# Refining a minibinder against an oyster chitin-binding protein

The target is a chitin-binding type-2 domain-containing protein from Ostreidae, or possibly one domain of it: MAHGCKMCLVLVKTVLFIQLCNGESRYCKEAVDTVKNVESCPTSKTEWDTAAFNKDCSKIALQQNCSTVEKFVYHCVINGYRNKLLEVCAPSRLIFGNCVEFNEQGGVIQDQISAPCNETFPKCDNIYQSSTAYKYPDCYQLVSKEDIIHVSTTTTTKSTHSDGNNTS

The starting binder has 87 residues: NTFAEAAEELMDILYDSLQASDDEDERAILTRIAFATHAVERAAYFAFGDDDDGYYPYGYYDSDDSFEEFESALEEFFELLAEYLAL

Predicted structure:
């Protein structure tokens, strides 16, 4: 069929896409309310599924309006500041070549753009569902705990301002 | 109905198509289109986002060239889409 007709449809969809750029925040209070700080995240499917069962996001999924019920699921991820690991019920998203984070301010799962994956460290797939974050334990190793550093070095404090995630 | 919802739906469709494809050339271009869709979404937040509350998906960003970056992301998206349709 005509080459130009397919391109016209694509152009119309793209113009509609641009015209829908009413950049409203996608704040999800229901996700933020489920946040729990944890010391470690599951690193296997079995551990993840057990933690997900215990958190029971399905009940909260029926009461939220941030996503479809099916997308509102268990996550264990680093926060944007890289100073905590969080368990949270939140809408799942595709992640593109970065470690995944939870944006506590917006209540959303997103790419941690400052943490691109590579062949050495951190390693992750080029596209993945955020609900499979247990597959990428390198991304959990990005967490830096300032309070632990202070306890470990009570007599001598060495400042390490190498990363933005060390600011707390 | 929102821009973010449309972009996420398109990325999901592209990802499903990618996982169903056995053609390496098709998989490569679908992967690039999915990345380009994500880049357009991010650039649109920077160019057209008006969050007075200081909330930024993907972090805080200076908007000096944000419209130019959005246009570049969109051009790449269209180039990749044209390449796919030519398969």
């Amino acid at each position: 069929m005509a080459h130009g007709c397919k391109m016209c449809l694509v152009l119309v969809k793209t113009v509609l896409f641009i015209q829908l750029c009413n950049g409203e925040s996608r704040y999800c209070k229901e996700a933020v309310d489920t946040v729990k700080n944890v010391e470690s995240c599951p690193t296997s499917k079995t551990e993840w599924d057990t933690a997900a069962f215990n958190k029971d996001c399905s009940k909260i999924a029926l009461q939220q309006n941030c996503s479809t019920v099916e997308k509102f699921v268990y996550h264990c991820v680093i926060n944007g500041y890289r100073n905590k690991l969080l368990e949270v019920c939140a809408p799942s998203r595709l992640i593109f070549g970065n470690c995944v984070e939870f944006n506590e301010q917006g209540g959303v799962i997103q790419d941690q753009i400052s943490a691109p994956c590579n062949e050495t460290f951190p390693k992750c797939d080029n596209i993945y569902q955020s609900s499979t974050a247990y597959k990428y334990p390198d991304c959990y190793q990005l967490v830096s705990k300032e309070d632990i550093i202070h306890v470990s070095t009570t007599t001598t404090t060495k400042s390490t301002h190498s990363d933005g995630n060390n600011t707390s | 109905n929102t821009f973010a919802e449309a972009a996420e739906e398109l990325m999901d469709i592209l990802y499903d198509s990618l996982q169903a494809s056995d053609d390496e050339d098709e998989r490569a271009i679908l992967t690039r289109i999915a990345f380009a869709t994500h880049a357009v979404e991010r650039a649109a937040y920077f160019a057209f986002g008006d969050d007075d509350d200081g909330y930024y998906p993907y972090g805080y960003y200076d908007s000096d060239d944000s419209f130019e970056e959005f246009e570049s992301a969109l051009e790449e998206f269209f180039e990749l889409l044209a390449e796919y349709l030519a398969l």

The site combines a target helix bearing T14 and F17, a hydrophobic strand patch of L94, F96 and I127, and the basic residues R26, K71 and R93. The binder meets it with three helices and a loop. All structures are computed rather than measured, and each outcome comes from comparing predicted interfaces.

## Trial 1

The starting design, the current lead for now, receives F35I and F48L. Binder F35 rests against target F96, N126 and I127, while F48 grazes target C21 and G23. Computed binding drops sharply. I35 loses target N126 and L48 has no stable partner, suggesting that the smaller side chains cover too little surface.

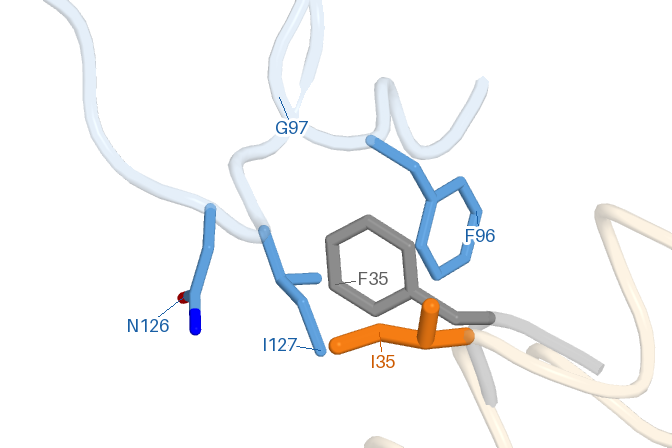
F35I near target F96, N126 and I127, with the old side chain gray, the new one orange and target residues blue. Dashes in these pictures mark polar contacts in a single prediction; some don't hold up in repeat predictions, and the text doesn't count them.

## Trial 2

D12G and A34G replace a salt bridge partner of target K71 and a methyl group against target F96. The modelled interface deteriorates badly. The binder shifts, and both glycines make only glancing contact. Lost interactions and glycine's poor helix propensity may both contribute.

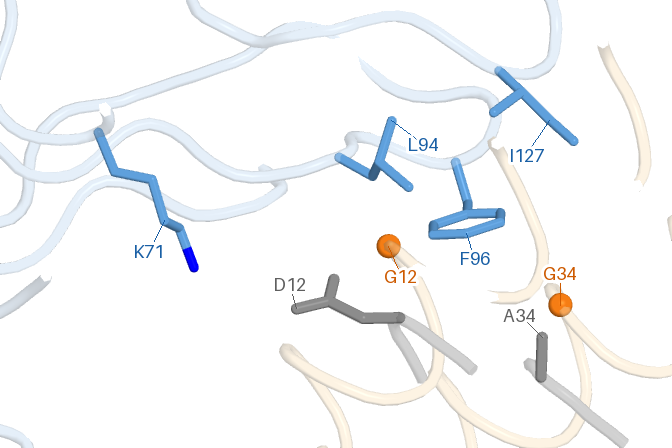
D12G and A34G with target K71, L94, F96 and I127.

## Trial 3

E8K reverses a charge paired with target R26 and R93, and Y15W enlarges a ring lying on target L94 and I127. The pair is predicted to weaken binding. W15 keeps both partners, but the pose shifts and K8 sits near target R93, making repulsion a likely cause.

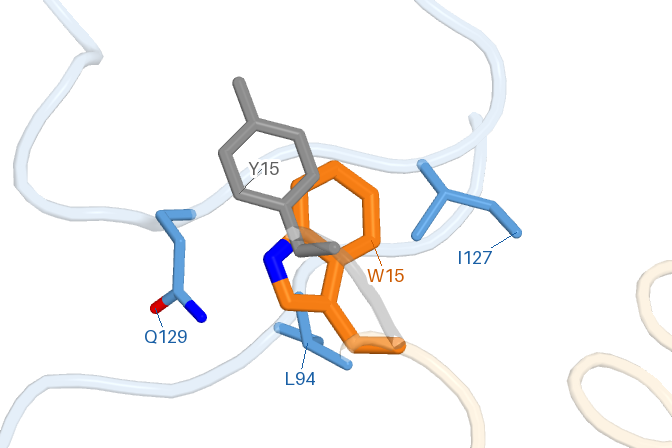
Y15W beside target L94, I127 and Q129.

## Trial 4

H38I alters a helix 2 residue that touches target F96 and hydrogen-bonds to D111. Y55T shrinks a loop residue contacting target S25, Q105 and G106. These mutations are expected to hurt greatly. No reliable pose emerges, so the new contacts cannot be read.

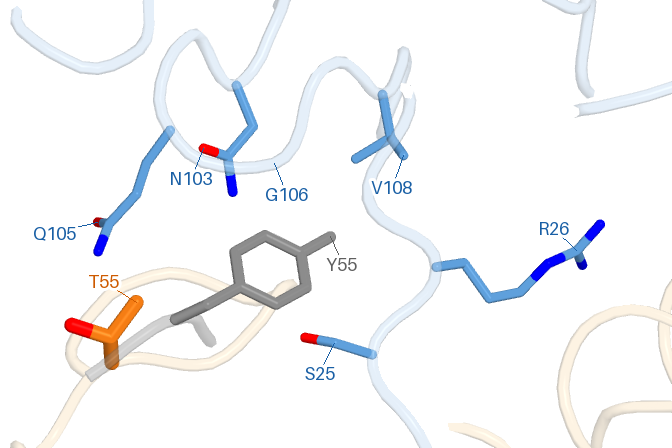
Y55T superimposed on the earlier pose, near target S25, Q105 and G106.

## Trial 5

E41R reverses a charge paired with target R93, while F77D puts an acid where helix 3 brushes target T14. Computed binding falls steeply, and the binder cannot be placed with confidence. Charge repulsion or disrupted helix packing could be responsible.

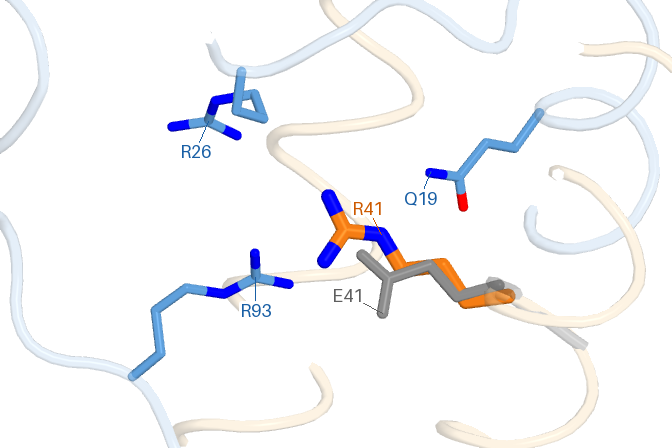
E41R with target Q19, R26 and R93.

## Trial 6

Y15V removes the ring covering target L94 and I127, and G54S adds a side chain near target Q105. The combination is predicted to impair binding severely. In a shifted pose, V15 reaches only L94, and binder E8 and Y58 lose their bonds to target R93. Valine is probably too short to span the patch.

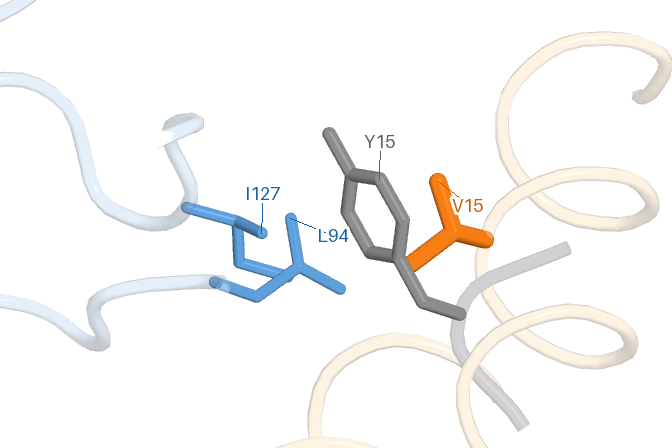
Y15V beside target L94 and I127.

## Trial 7

A34G removes the methyl against target F96. Y58F takes the hydroxyl from a residue that hydrogen-bonds to target R93 and lies against Q110 and I113. The modelled interface becomes much poorer. The binder moves, leaving F58 skimming target Y81 and G34 scarcely reaching F96. The missing hydrogen bond may matter, although A34G also appears in trial 2's setback.

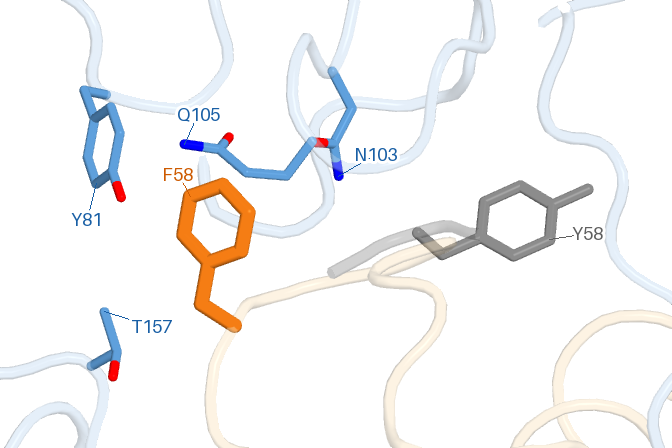
Y58F near target Y81, N103 and Q105, with the old binder superimposed on the new pose.

## Trial 8

Y15W adds bulk over target L94 and I127, and A34M does so over F96. Computed binding is essentially unchanged. W15 keeps its partners and M34 additionally reaches I127, but binder E8 loses both salt bridges. Extra packing may offset the lost charge pairs.

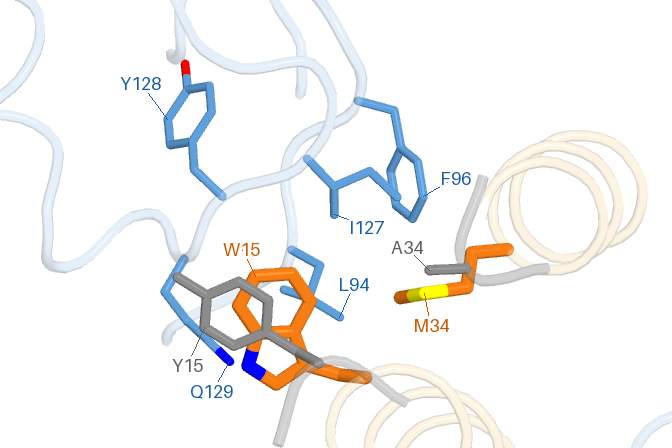
Y15W and A34M with target L94, F96 and I127.

## Trial 9

M11G removes a side chain resting on target F96, while D53A changes a loop residue without a stable partner. This pair is expected to hurt. G11 only grazes target L94, and the shifted binder loses the contact between its A34 and target F96. Methionine plausibly helps seat helix 1.

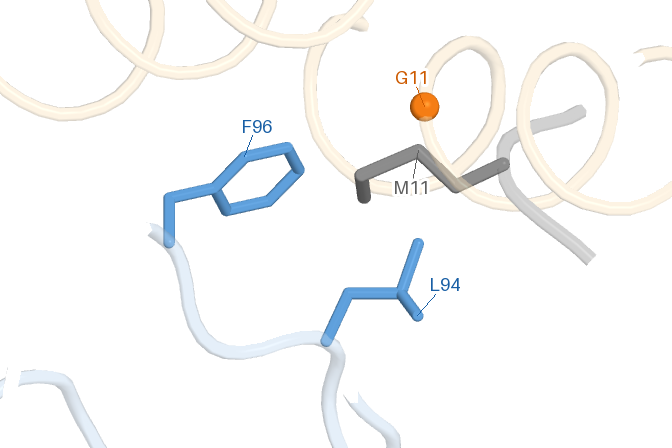
M11G beside target L94 and F96.

## Trial 10

E8W replaces the acid bridging target R26 and R93, and G59H changes a glycine lightly touching target Q110. The modelled interface holds about level. W8 lies against target R93 and V108, H59 finds no lasting contact, and the binder loop rearranges its hydrogen bonds. These interactions may substitute for the salt bridges.

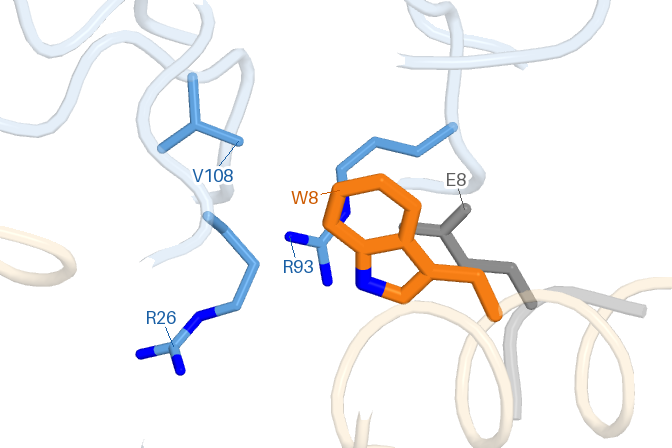
E8W with target R26, R93 and V108.

## Trial 11

V40I enlarges a residue on target F17, and Y55H exchanges the ring against target S25, Q105 and G106. Predicted binding stays about the same. I40 retains F17 and H55 moves to target Y27, so one loop contact may stand in for the others.

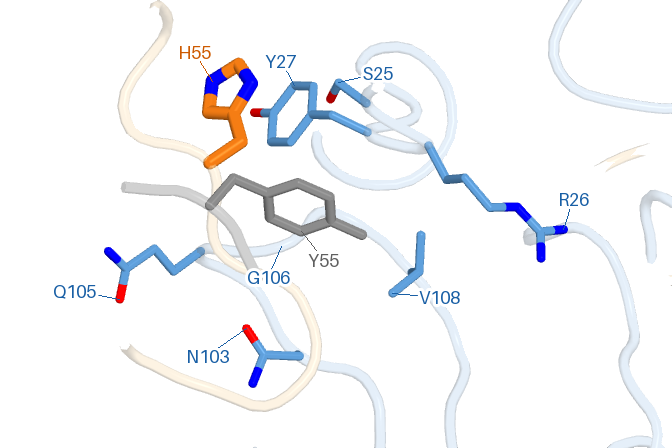
Y55H among target S25, Y27, Q105 and G106.

## Trial 12

E8D shortens the acid paired with target R26 and R93, while D50E lengthens one brushing target G23. Computed binding goes up, and this variant replaces the starting design as the current lead. Both residues keep their contacts, and binder P57 gains a backbone hydrogen bond to target N103. The benefit may therefore be indirect, and neither mutation can be credited alone.

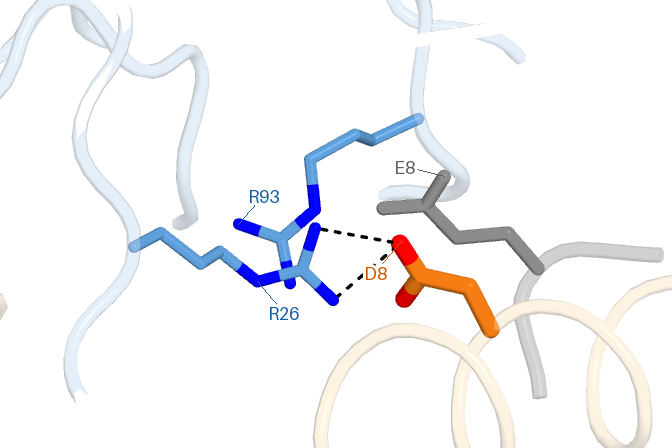
E8D beside target R26 and R93.

## Trial 13

D8E restores the longer acid opposite target R26 and R93, and D52N neutralizes a loop residue with no regular contact. Little changes in computed binding. E8 keeps both bridges and N52 hydrogen-bonds to target S25. Either acid seems acceptable in this setting, unless the two mutations cancel.

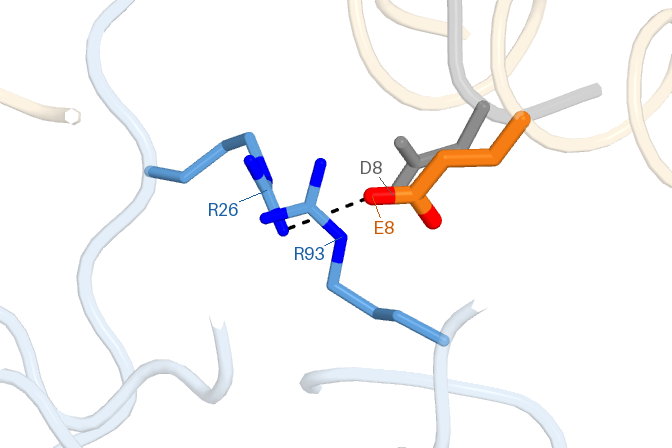
D8E beside target R26 and R93.

## Trial 14

H38N replaces the histidine contacting target F96 and D111, and Y56P replaces a tyrosine that now only grazes target N103. Together they are predicted to strengthen binding, and both join the current lead. N38 keeps F96 but releases D111, and P56 has no stable partner. Binder F3 and F48 gain target N22 and binder E9 packs against target K13, although binder D8 loses target R93. Proline may stiffen the loop, or the smaller asparagine may let the helices settle.

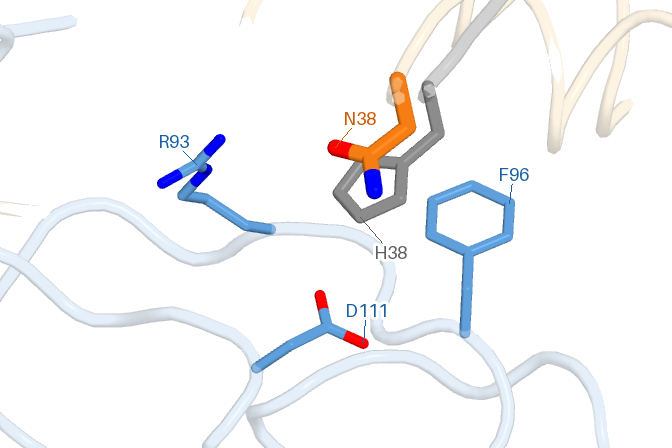
H38N with target R93, F96 and D111.

## Trial 15

D8E lengthens the acid paired with target R26, and Y15F removes the hydroxyl from the ring on target L94 and I127. The modelled interface deteriorates markedly. F15 keeps both partners and E8 adds a bridge to target K71, so local contacts do not explain the decline. Binder E9, L10 and I13 lose packing against the target helix, hinting that helix 1 sits less snugly.

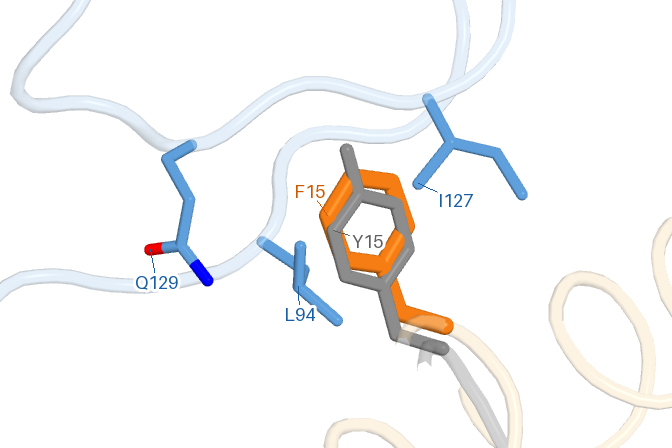
Y15F beside target L94, I127 and Q129.

## Trial 16

D8E, again opposite target R26, accompanies F35W, which enlarges the ring on target F96, N126 and I127. Computed binding goes down. W35 gains target G97 and a hydrogen bond to N126, and E8 regains target R93. However, binder F3, E9 and L10 lose contacts on or near the target helix, which may outweigh those gains.

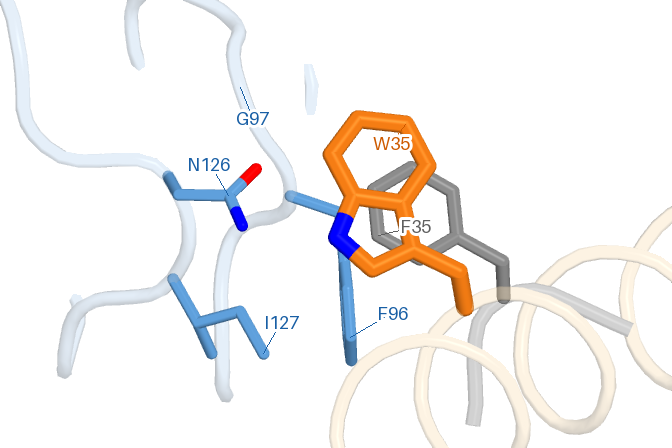
F35W among target F96, G97, N126 and I127.

## Trial 17

A7L enlarges an alanine against target F17, while E9A removes the acid paired with target K13. The mutations are predicted to impair binding. Neither new residue holds a contact, and the binder shifts, taking its F3 off target F17, C21 and N22. Crowding by leucine and the missing salt bridge are both plausible causes.

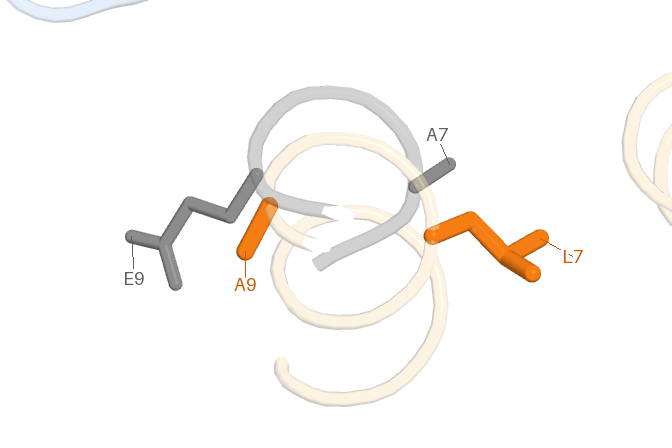
A7L and E9A, with the old binder superimposed on the new pose.

## Trial 18

D8V removes the charge facing target R26, and T37F adds a ring where threonine meets target F17. This combination is expected to hurt substantially. F37 still touches F17, but V8 has no stable partner, and binder F3, A4 and E9 lose packing contacts. The lost bridge or the added bulk may loosen helix 1.

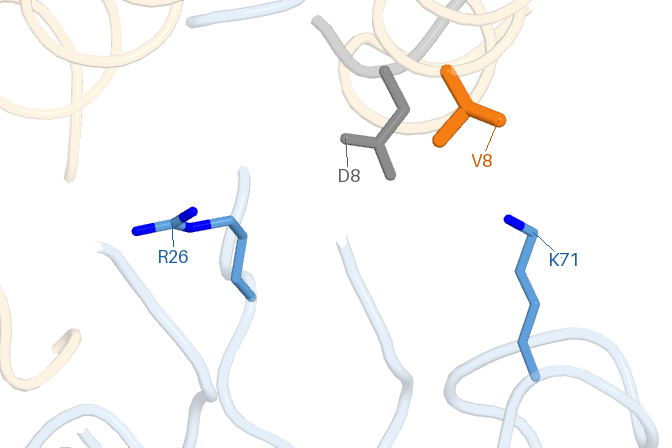
D8V with target R26 and K71.

## What this target wants from a binder

The best design by prediction comes from trial 14 and carries E8D, H38N, D50E and Y56P: NTFAEAADELMDILYDSLQASDDEDERAILTRIAFATNAVERAAYFAFGEDDDGYPPYGYYDSDDSFEEFESALEEFFELLAEYLAL

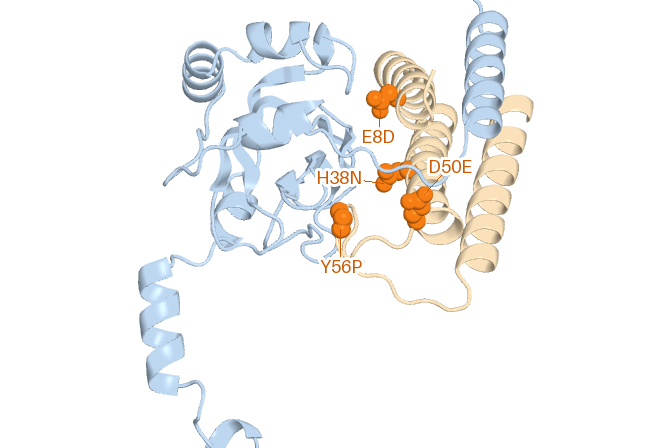
The final complex, with the target pale blue, the binder pale orange and the mutated side chains as orange spheres.

Because mutations come in pairs, preferences at single positions remain inferences. The predictions favor covering target L94, F96 and I127 with binder M11, Y15, A34 and F35. Tryptophan at 15 with methionine at 34 is tolerated, whereas every variant that trims one of these four side chains fares worse.

Along the target helix, the favored binder keeps compact A7, T37 and V40 around target F17, supported by hydrophobic F3 and L10. Its acids at 8, 9, 12 and 41 meet target K13, R26, K71 and R93. Position 8 can accept tryptophan, but aspartate appears safest once N38 and P56 are present.

The predictions argue against glycine in the contacting helices, positive charge facing target R93, and gaining local contacts at the expense of packing along binder helix 1.